Mutational analysis of a minibinder against a Paraburkholderia hydrolase

Target, a putative 2-pyrone-4,6-dicarboxylic acid hydrolase from Paraburkholderia (possibly one domain of it): MSAQTLAHVRALKWHVEVHAEAARLPRIVEPLLDAGVNVVVDHFGRPDPDSGVRDAGFRRLLELAETRRVWVKISAAYRNRRQLRPNDDDAHEAFRLLKAAFGLHRLMWGSDWPHTQFEAHESFAHALALLRALLPVDEERKVVLADTPARLYMFEKCDSPGALQGKVG

Starting minibinder, 64 residues: DIYFKIKIELGEGESMYIYADPDGNFHVEFVFSENDEVIAKLIIVVPKDNLKELIELIKEVLNS

Structure prediction before any mutation:
Amino acid sequence: MSAQTLAHVRALKWHVEVHAEAARLPRIVEPLLDAGVNVVVDHFGRPDPDSGVRDAGFRRLLELAETRRVWVKISAAYRNRRQLRPNDDDAHEAFRLLKAAFGLHRLMWGSDWPHTQFEAHESFAHALALLRALLPVDEERKVVLADTPARLYMFEKCDSPGALQGKVG
Amino acid sequence: DIYFKIKIELGEGESMYIYADPDGNFHVEFVFSENDEVIAKLIIVVPKDNLKELIELIKEVLNS
């Protein structure tokens, strides 16, 4: 993506959402931040399934929380695994560190859109169950579901329609 | 649940997709691949009322 394109994104106050493995994130996110662009990182930051939260790219992502221009989506935990498993210990560990570094006002829940409703309805139910397990306190969950995405949209538009991330399409 | 995507190949393992999300906002999605494997996606989320600005962005991408 060219510097001229990024200048347009910044001037229009649009954000860039990034989907990449954690190892690639610093090389993608840092130039976007240098260009003055707000960044949303998908899927817990996709730490390597073997090293988990010890992944150097994931640890660098945690440091980038200091910029206050990075958000992380709590979505699609299954994308951070080699194979399906019955437990979510990896998601809990990653979330604990993300919450500590970013705070709830830089975290948001999002569906893995676009995907077919028919193929993903069970996965969506599991994603919501995971969110309730990660944040059992209703008020904290409301921040991730509603307040964080609403603030990000208001920053972009100077008005706030209040749209929630994570609608099932 | 109907998806409509415009795909534009930019060469060198790079493609651009343009589509609307369920809320009506536009996505400009750059997909980067190496050896036919997707390694990264960058998505610019464009509010639905910024169609003119979206068109100018697309023109700029295609001219670079």
């Amino acid at each position: 993506m060219s510097a001229q394109t990024l200048a347009h994104v910044r001037a229009l106050k649009w954000h860039v959402e990034v989907h990449a493995e954690a190892a690639r994130l610093p090389r993608i996110v840092e130039p976007l931040l240098d260009a003055g662009v707000n960044v949303v990182v998908d899927h817990f930051g996709r730490p390597d399934p073997d090293s988990g939260v010890r992944d150097a790219g994931f640890r660098r992502l945690l440091e980038l929380a200091e910029t206050r221009r990075v958000w992380v989506k709590i979505s699609a935990a299954y994308r951070n695994r080699r194979q399906l498993r019955p437990n979510d210990d990896d998601a809990h560990e990653a979330f604990r560190l993300l919450k500590a570094a970013f705070g709830l006002h830089r975290l948001m829940w999002g569906s893995d859109w676009p995907h077919t409703q028919f193929e993903a309805h069970e996965s969506f139910a599991h994603a919501l169950a995971l969110l309730r397990a990660l944040l059992p306190v209703d008020e904290e969950r409301k921040v991730v579901l509603a307040d964080t995405p609403a603030r990000l949209y208001m920053f972009e538009k100077c008005d706030s329609p209040g749209a929630l991330q994570g609608k099932v399409g | 649940d109907i998806y409509f995507k415009i795909k534009i190949e930019l060469g060198e393992g790079e493609s651009m997709y343009i589509y609307a999300d369920p809320d009506g906002n536009f996505h400009v999605e750059f997909v980067f691949s190496e050896n036919d494997e997707v390694i990264a996606k960058l998505i610019i989320v464009v509010p639905k009322d910024n169609l003119k600005e979206l068109i100018e962005l697309i023109k700029e991408v295609l001219n670079s």

The site spans the target's N-terminal helix, the strand that follows, and nearby residues including Arg24, Ile28 and Trp113. In the starting design, the binder's fourth strand pairs with the target strand through backbone hydrogen bonds from binder Lys41, Ile43 and Val45 to target His19, Glu17 and His15, respectively. The binder's helix lies against the target helix, and several binder side chains surround target Trp14. A second patch, including binder Asp21 and Pro22, rests on target Trp113.

All structures and binding effects described here come from computation, and none has been measured in a laboratory. Each candidate carries mutations in the binder and is compared with the baseline, the best design up to that point.

Candidate 1. Y19M+P22V+K41T leaves predicted binding about level, and the starting design remains the baseline. Binder positions 19 and 22 lose their hold on target Trp113, while Thr41 keeps the backbone hydrogen bond to target His19, which needs no particular side chain. The binder also shifts: Ile44 and Pro47 lose contacts, while Asp21, Leu42 and Ser64 newly reach target His115, Val18 and Ser2, respectively. These changes may offset one another.

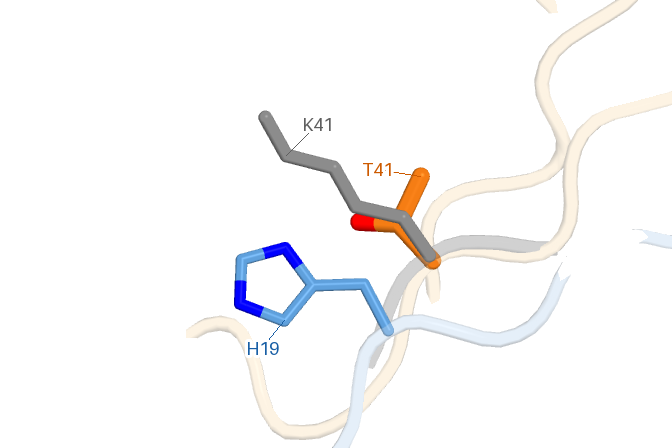
K41T beside target His19, with the old side chain in gray, the new one in orange and target residues in blue. In every panel, a dashed line is a polar contact in that particular model; the description keeps to bonds found in a majority of the models.

Candidate 2. L54M+L57F gives a predicted gain and becomes the baseline. Both positions are in the binder's helix. Leu57 touches only target Thr5, whereas Phe57 also reaches Val9 and Trp14; Met54, like the leucine before it, only grazes Trp14. The larger ring probably fills the space between the target's helix and its tryptophan, outweighing contacts lost at binder Leu42, Ile44 and Pro47, although the two mutations are not tested separately.

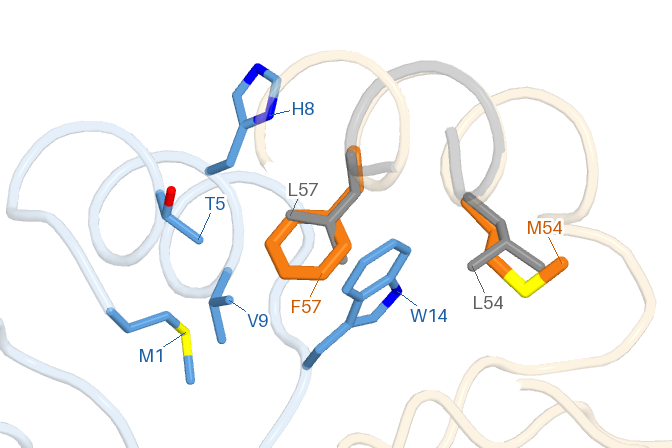
L57F and L54M with target Met1, Thr5, His8, Val9 and Trp14.

Candidate 3. I39L+I44L is predicted to bind worse and is dropped. Position 39 still lies against target Arg24, and Leu44 adds target Val9 and Val16 to the Trp14 contact made by isoleucine, so the contacts do not explain the result. One possibility is that the binder's fourth strand prefers β-branched residues here, since they favor an extended backbone more than leucine does.

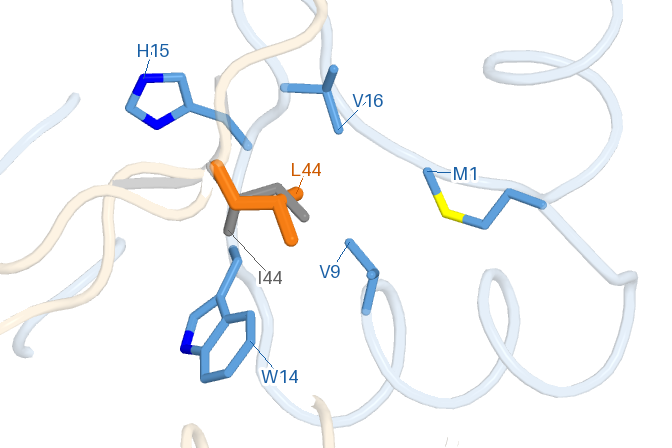
I44L with target Met1, Val9, Trp14, His15 and Val16.

Candidate 4. Y19A+L42P produces a large predicted loss and is rejected. In the baseline, binder Tyr19 rests on target Trp113 and binder Leu42 on target Val16 and Ile28; the candidate has no reliably modelled binding arrangement. Proline is the likelier cause, as it removes a backbone NH and can distort the strand between two residues that pair with the target. The loss of the tyrosine ring may also contribute.

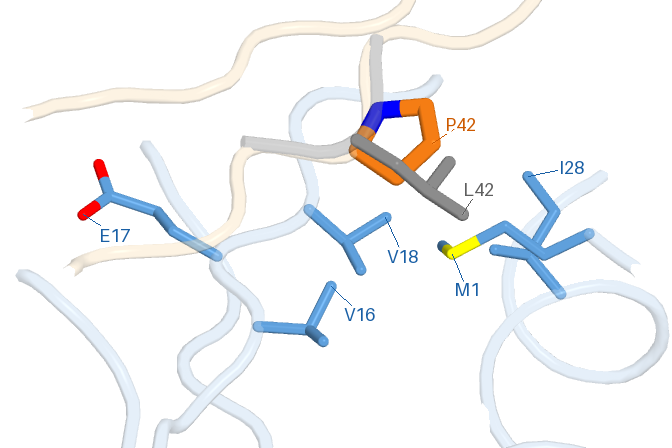
L42P with target Met1, Val16, Glu17, Val18 and Ile28.

Candidate 5. A20V+I44W is expected to be a much weaker binder, so the baseline stands. Binder Ala20 only brushes target Trp113, and Ile44 sits against target Trp14. After mutation, the binder cannot be placed with confidence. A tryptophan may be too bulky for the space beside Trp14, or valine may crowd the binder's second strand.

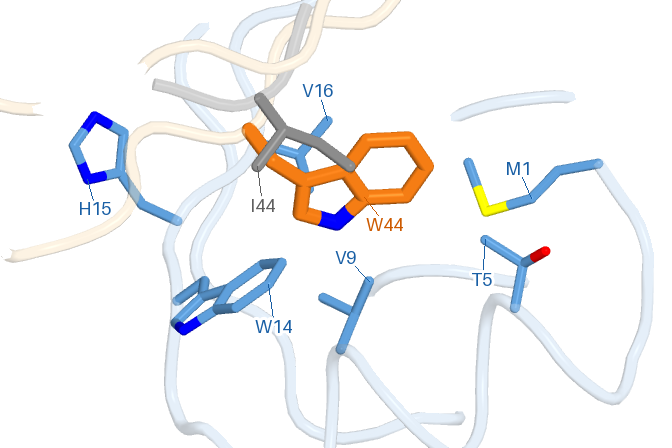
I44W with target Met1, Thr5, Val9, Trp14, His15 and Val16.

Candidate 6. I43V+V46T is expected to hurt badly and is set aside. Binder Ile43 both pairs with and leans on target Glu17, and binder Val46 covers part of target Trp14. No dependable complex emerges for the candidate. Valine shortens one hydrophobic side chain and threonine puts a hydroxyl in place of a methyl on the other, so these small changes may weaken two neighboring anchors at once.

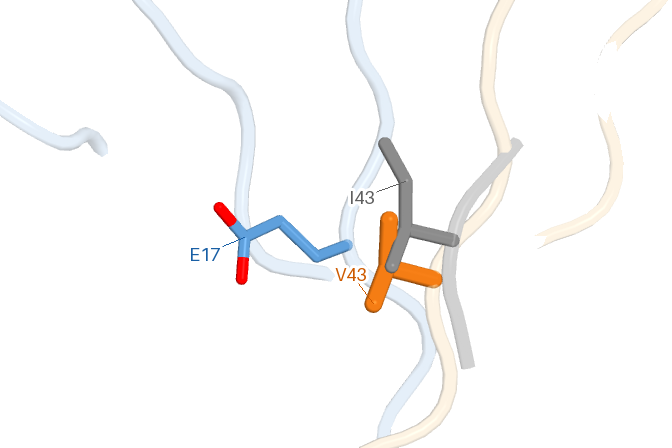
I43V beside target Glu17.

Candidate 7. I39V+N50Q is predicted to bind better and is adopted as the baseline. Binder Val39 keeps the contact with target Arg24, and Gln50, in the loop before the binder's helix, keeps the hydrogen bond to target Trp14. With the same partners before and after, the source of the gain is unclear. Valine preserves β-branching, and the longer glutamine may present its amide at a better angle.

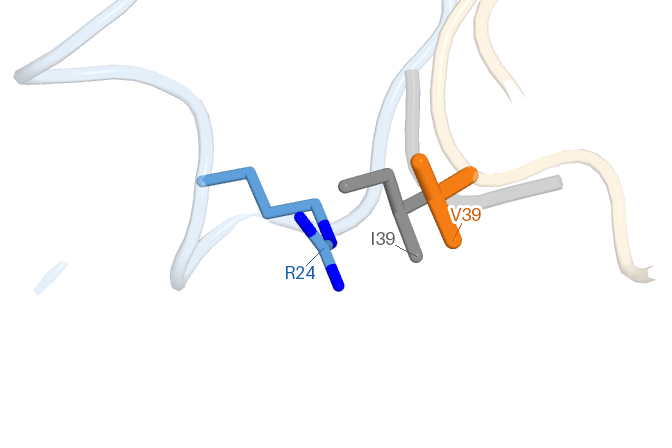
I39V beside target Arg24.

Candidate 8. A40K+Q50W brings a steep predicted loss and is not kept. In the baseline, binder Ala40 lightly touches target His19, Ala20 and Ile28, and binder Gln50 hydrogen-bonds to target Trp14. The candidate's position on the target is uncertain. Replacing the amide with a bulky ring could break that bond, and lysine could bring an unfavorable positive charge near target Arg24.

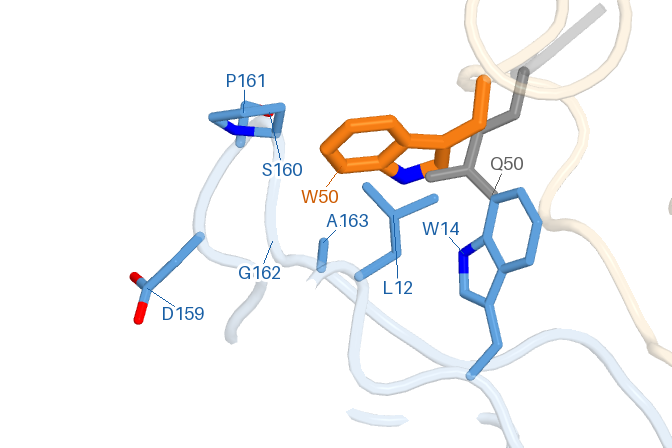
Q50W with target Leu12, Trp14 and the stretch from Asp159 to Ala163.

Candidate 9. A20V+F57Q is predicted to bind far worse and is discarded. Binder Phe57 bridges target Thr5, His8, Val9 and Trp14 in the baseline, and no convincing complex forms in the model of the candidate. Polar glutamine is plausibly a poor substitute in this largely hydrophobic space. However, A20V, at the fringe of the contact with target Trp113, also appears in candidate 5 and could underlie both losses.

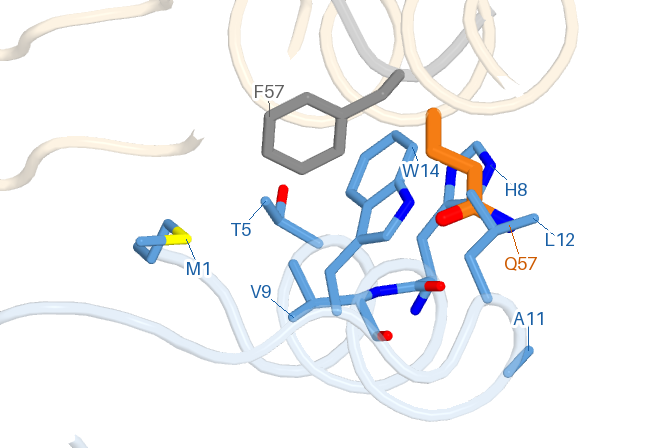
F57Q overlaid on the baseline's pose, with target residues including Thr5, His8, Val9 and Trp14.

Candidate 10. F26L+V31R is expected to be a weaker binder and does not replace the baseline. Neither position, both in the binder's third strand, holds a stable contact with the target before or after mutation. Binder Asp21 nevertheless loses its contact with target Trp113, which suggests an indirect effect through the packing of the binder's own sheet.

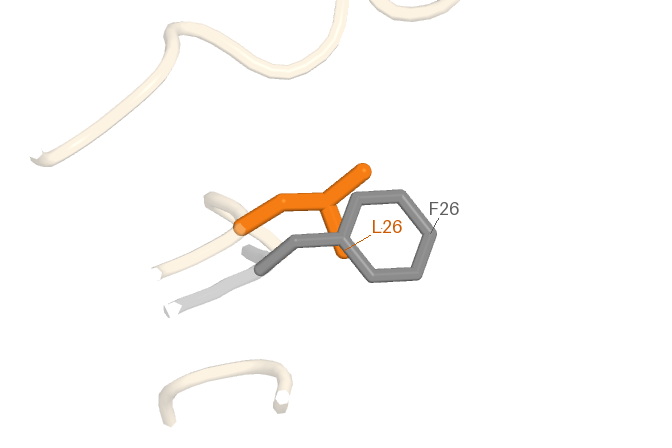
F26L, with no target residue close enough to be drawn.

Candidate 11. V45P+D49S is expected to help, and both mutations are carried forward. Binder Val45 no longer has a stable target contact in the baseline, whereas Pro45 rests against target His15. Loop position 49 stays clear of the target as either residue. Proline may fit here, unlike at position 42, because it lies toward the end of the paired strand, though an indirect contribution from Ser49 cannot be excluded.

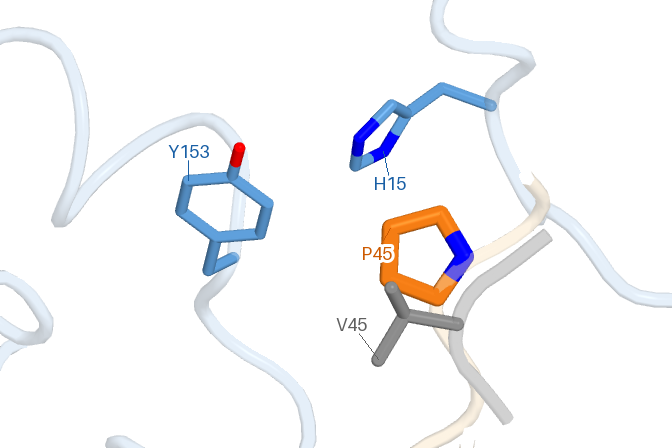
V45P with target His15 and Tyr153.

Candidate 12. A40E+E60F+S64Q yields a predicted gain and becomes the baseline. Binder Phe60 covers target Gln4, Thr5 and His8, where glutamate touches only His8. Gln64 hydrogen-bonds to target Ser2, replacing serine's faint contact with Thr5, and Glu40 settles against target Ile28. Binder Ile44 and Glu53 lose target Val16 and Trp14, respectively. Broader coverage of the target helix and a negative charge near target Arg24 are both plausible benefits, but no single mutation can be credited.

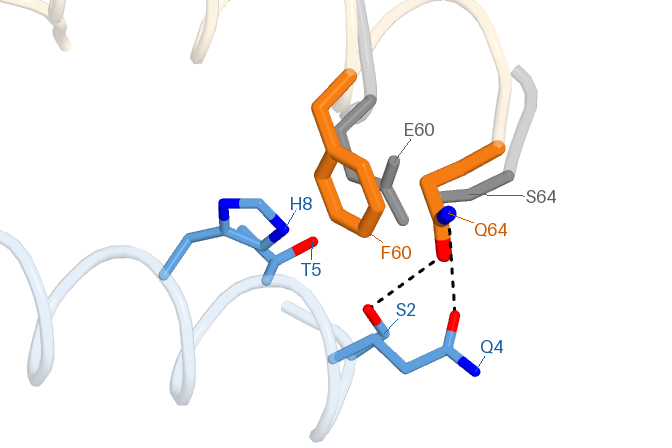
E60F and S64Q with target Ser2, Gln4, Thr5 and His8.

Candidate 13. P22H+P45R makes little difference to predicted binding, and the baseline is retained. Binder His22 gives up proline's contact with target Trp113, while the long Arg45 side chain lies against target Tyr153 instead of His15. The new contact may compensate for those lost, and neither proline appears indispensable.

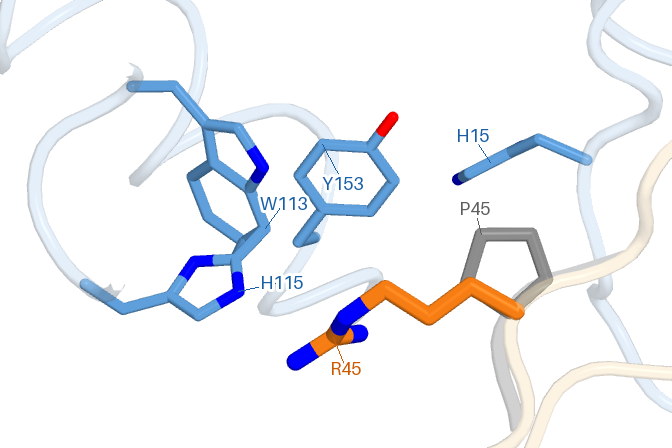
P45R with target His15, Trp113, His115 and Tyr153.

Candidate 14. D21T+E53I is expected to hurt severely and is rejected. In the baseline, binder Asp21 lies on target Trp113 and binder Glu53 on target Leu12; the candidate has no trustworthy placement. The contacts alone do not account for so large an effect. Aspartate may support the turn after the binder's second strand, and β-branched isoleucine is generally less suited to a helix than glutamate.

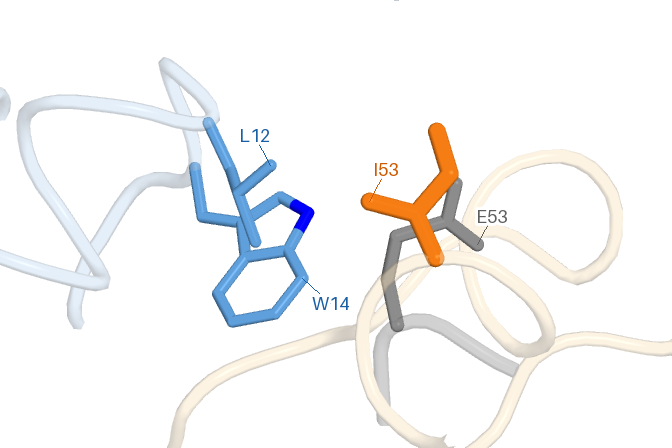
E53I with target Leu12 and Trp14.

Candidate 15. N25V+K41L is predicted to bind about as well as the baseline and is not adopted. Binder position 25 stays away from the target, and Leu41 reproduces both the backbone hydrogen bond and the packing of lysine against target His19. Binder Ile44 regains target Val16, and Gln50 adds a hydrogen bond to the backbone of target Leu12, without a net predicted benefit. Together with candidate 1, this suggests that position 41 does not need its charge.

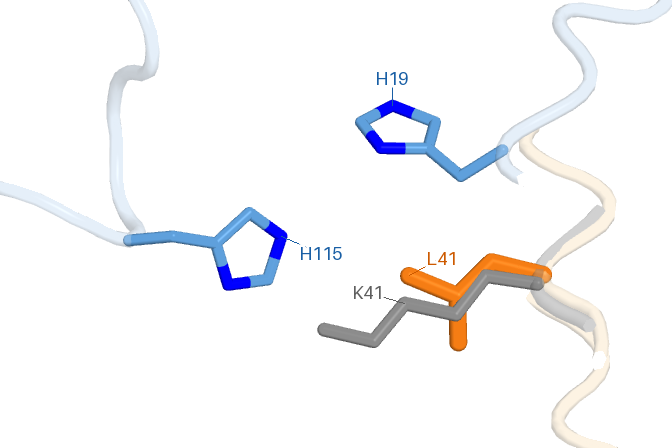
K41L with target His19 and His115.

Candidate 16. P22K+V46I is neutral for predicted binding, and the baseline stays in place. Binder Lys22 keeps the contact with target Trp113, presumably through its aliphatic stem. Ile46 lies on target Trp14 as valine does, and binder Glu53 regains that tryptophan. Position 46 appears to accept an extra carbon when the side chain remains hydrophobic.

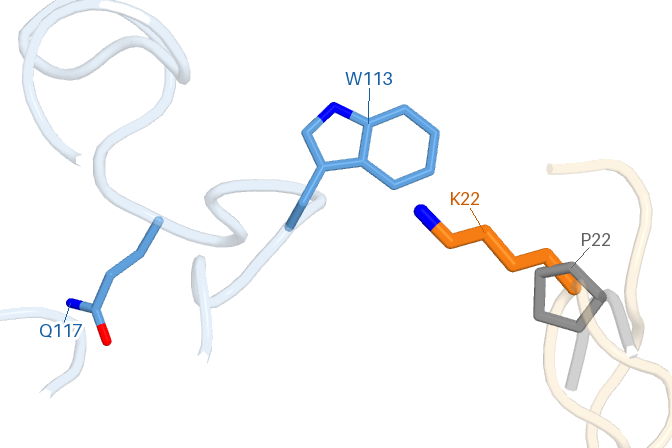
P22K with target Trp113 and Gln117.

The best design overall is candidate 12, which carries I39V+A40E+V45P+D49S+N50Q+L54M+L57F+E60F+S64Q. It has a confidently modelled interface and is predicted to bind far better than the starting design.

Final sequence: DIYFKIKIELGEGESMYIYADPDGNFHVEFVFSENDEVVEKLIIPVPKSQLKEMIEFIKFVLNQ

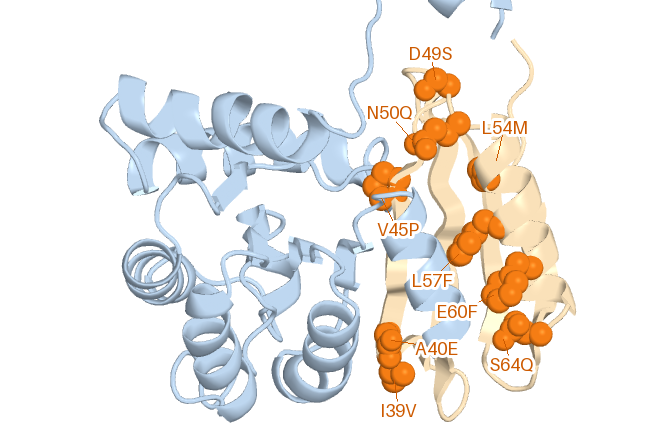
The final complex, with the target in pale blue, the binder in pale orange and side chains that differ from the start as orange spheres.

The predictions favor a binder that extends the target's strand, with backbone hydrogen bonds from binder positions 41 and 43 to target His19 and Glu17. Position 41 accepts lysine, threonine or leucine. The best design keeps hydrophobic Leu42 against target Met1, Val16 and Val18, and Ile43 against target Glu17 and His19. Target Trp14 is best served by Ile44, valine or isoleucine at 46, and a hydrogen-bonding amide at 50.

Along the target helix, the favored side chains are phenylalanines at binder positions 57 and 60, with Glu53 on target Leu12 and Gln64 reaching target Ser2. Near target Arg24 and Ile28, the favored set is Val39, Glu40 and the unmutated Glu34, which forms a salt bridge with the arginine. Binder Tyr19 and Asp21 hold target Trp113, while positions 22 and 45 tolerate more variety.

The predictions argue against proline in the middle of the pairing strand, tryptophan at 44 or 50, polar residues at 46 or 57, lysine at 40, and changes that may disturb the binder's own fold, such as those at 20, 21, 26, 31 and 53. Each of these cautions is an inference from mutations tested in pairs.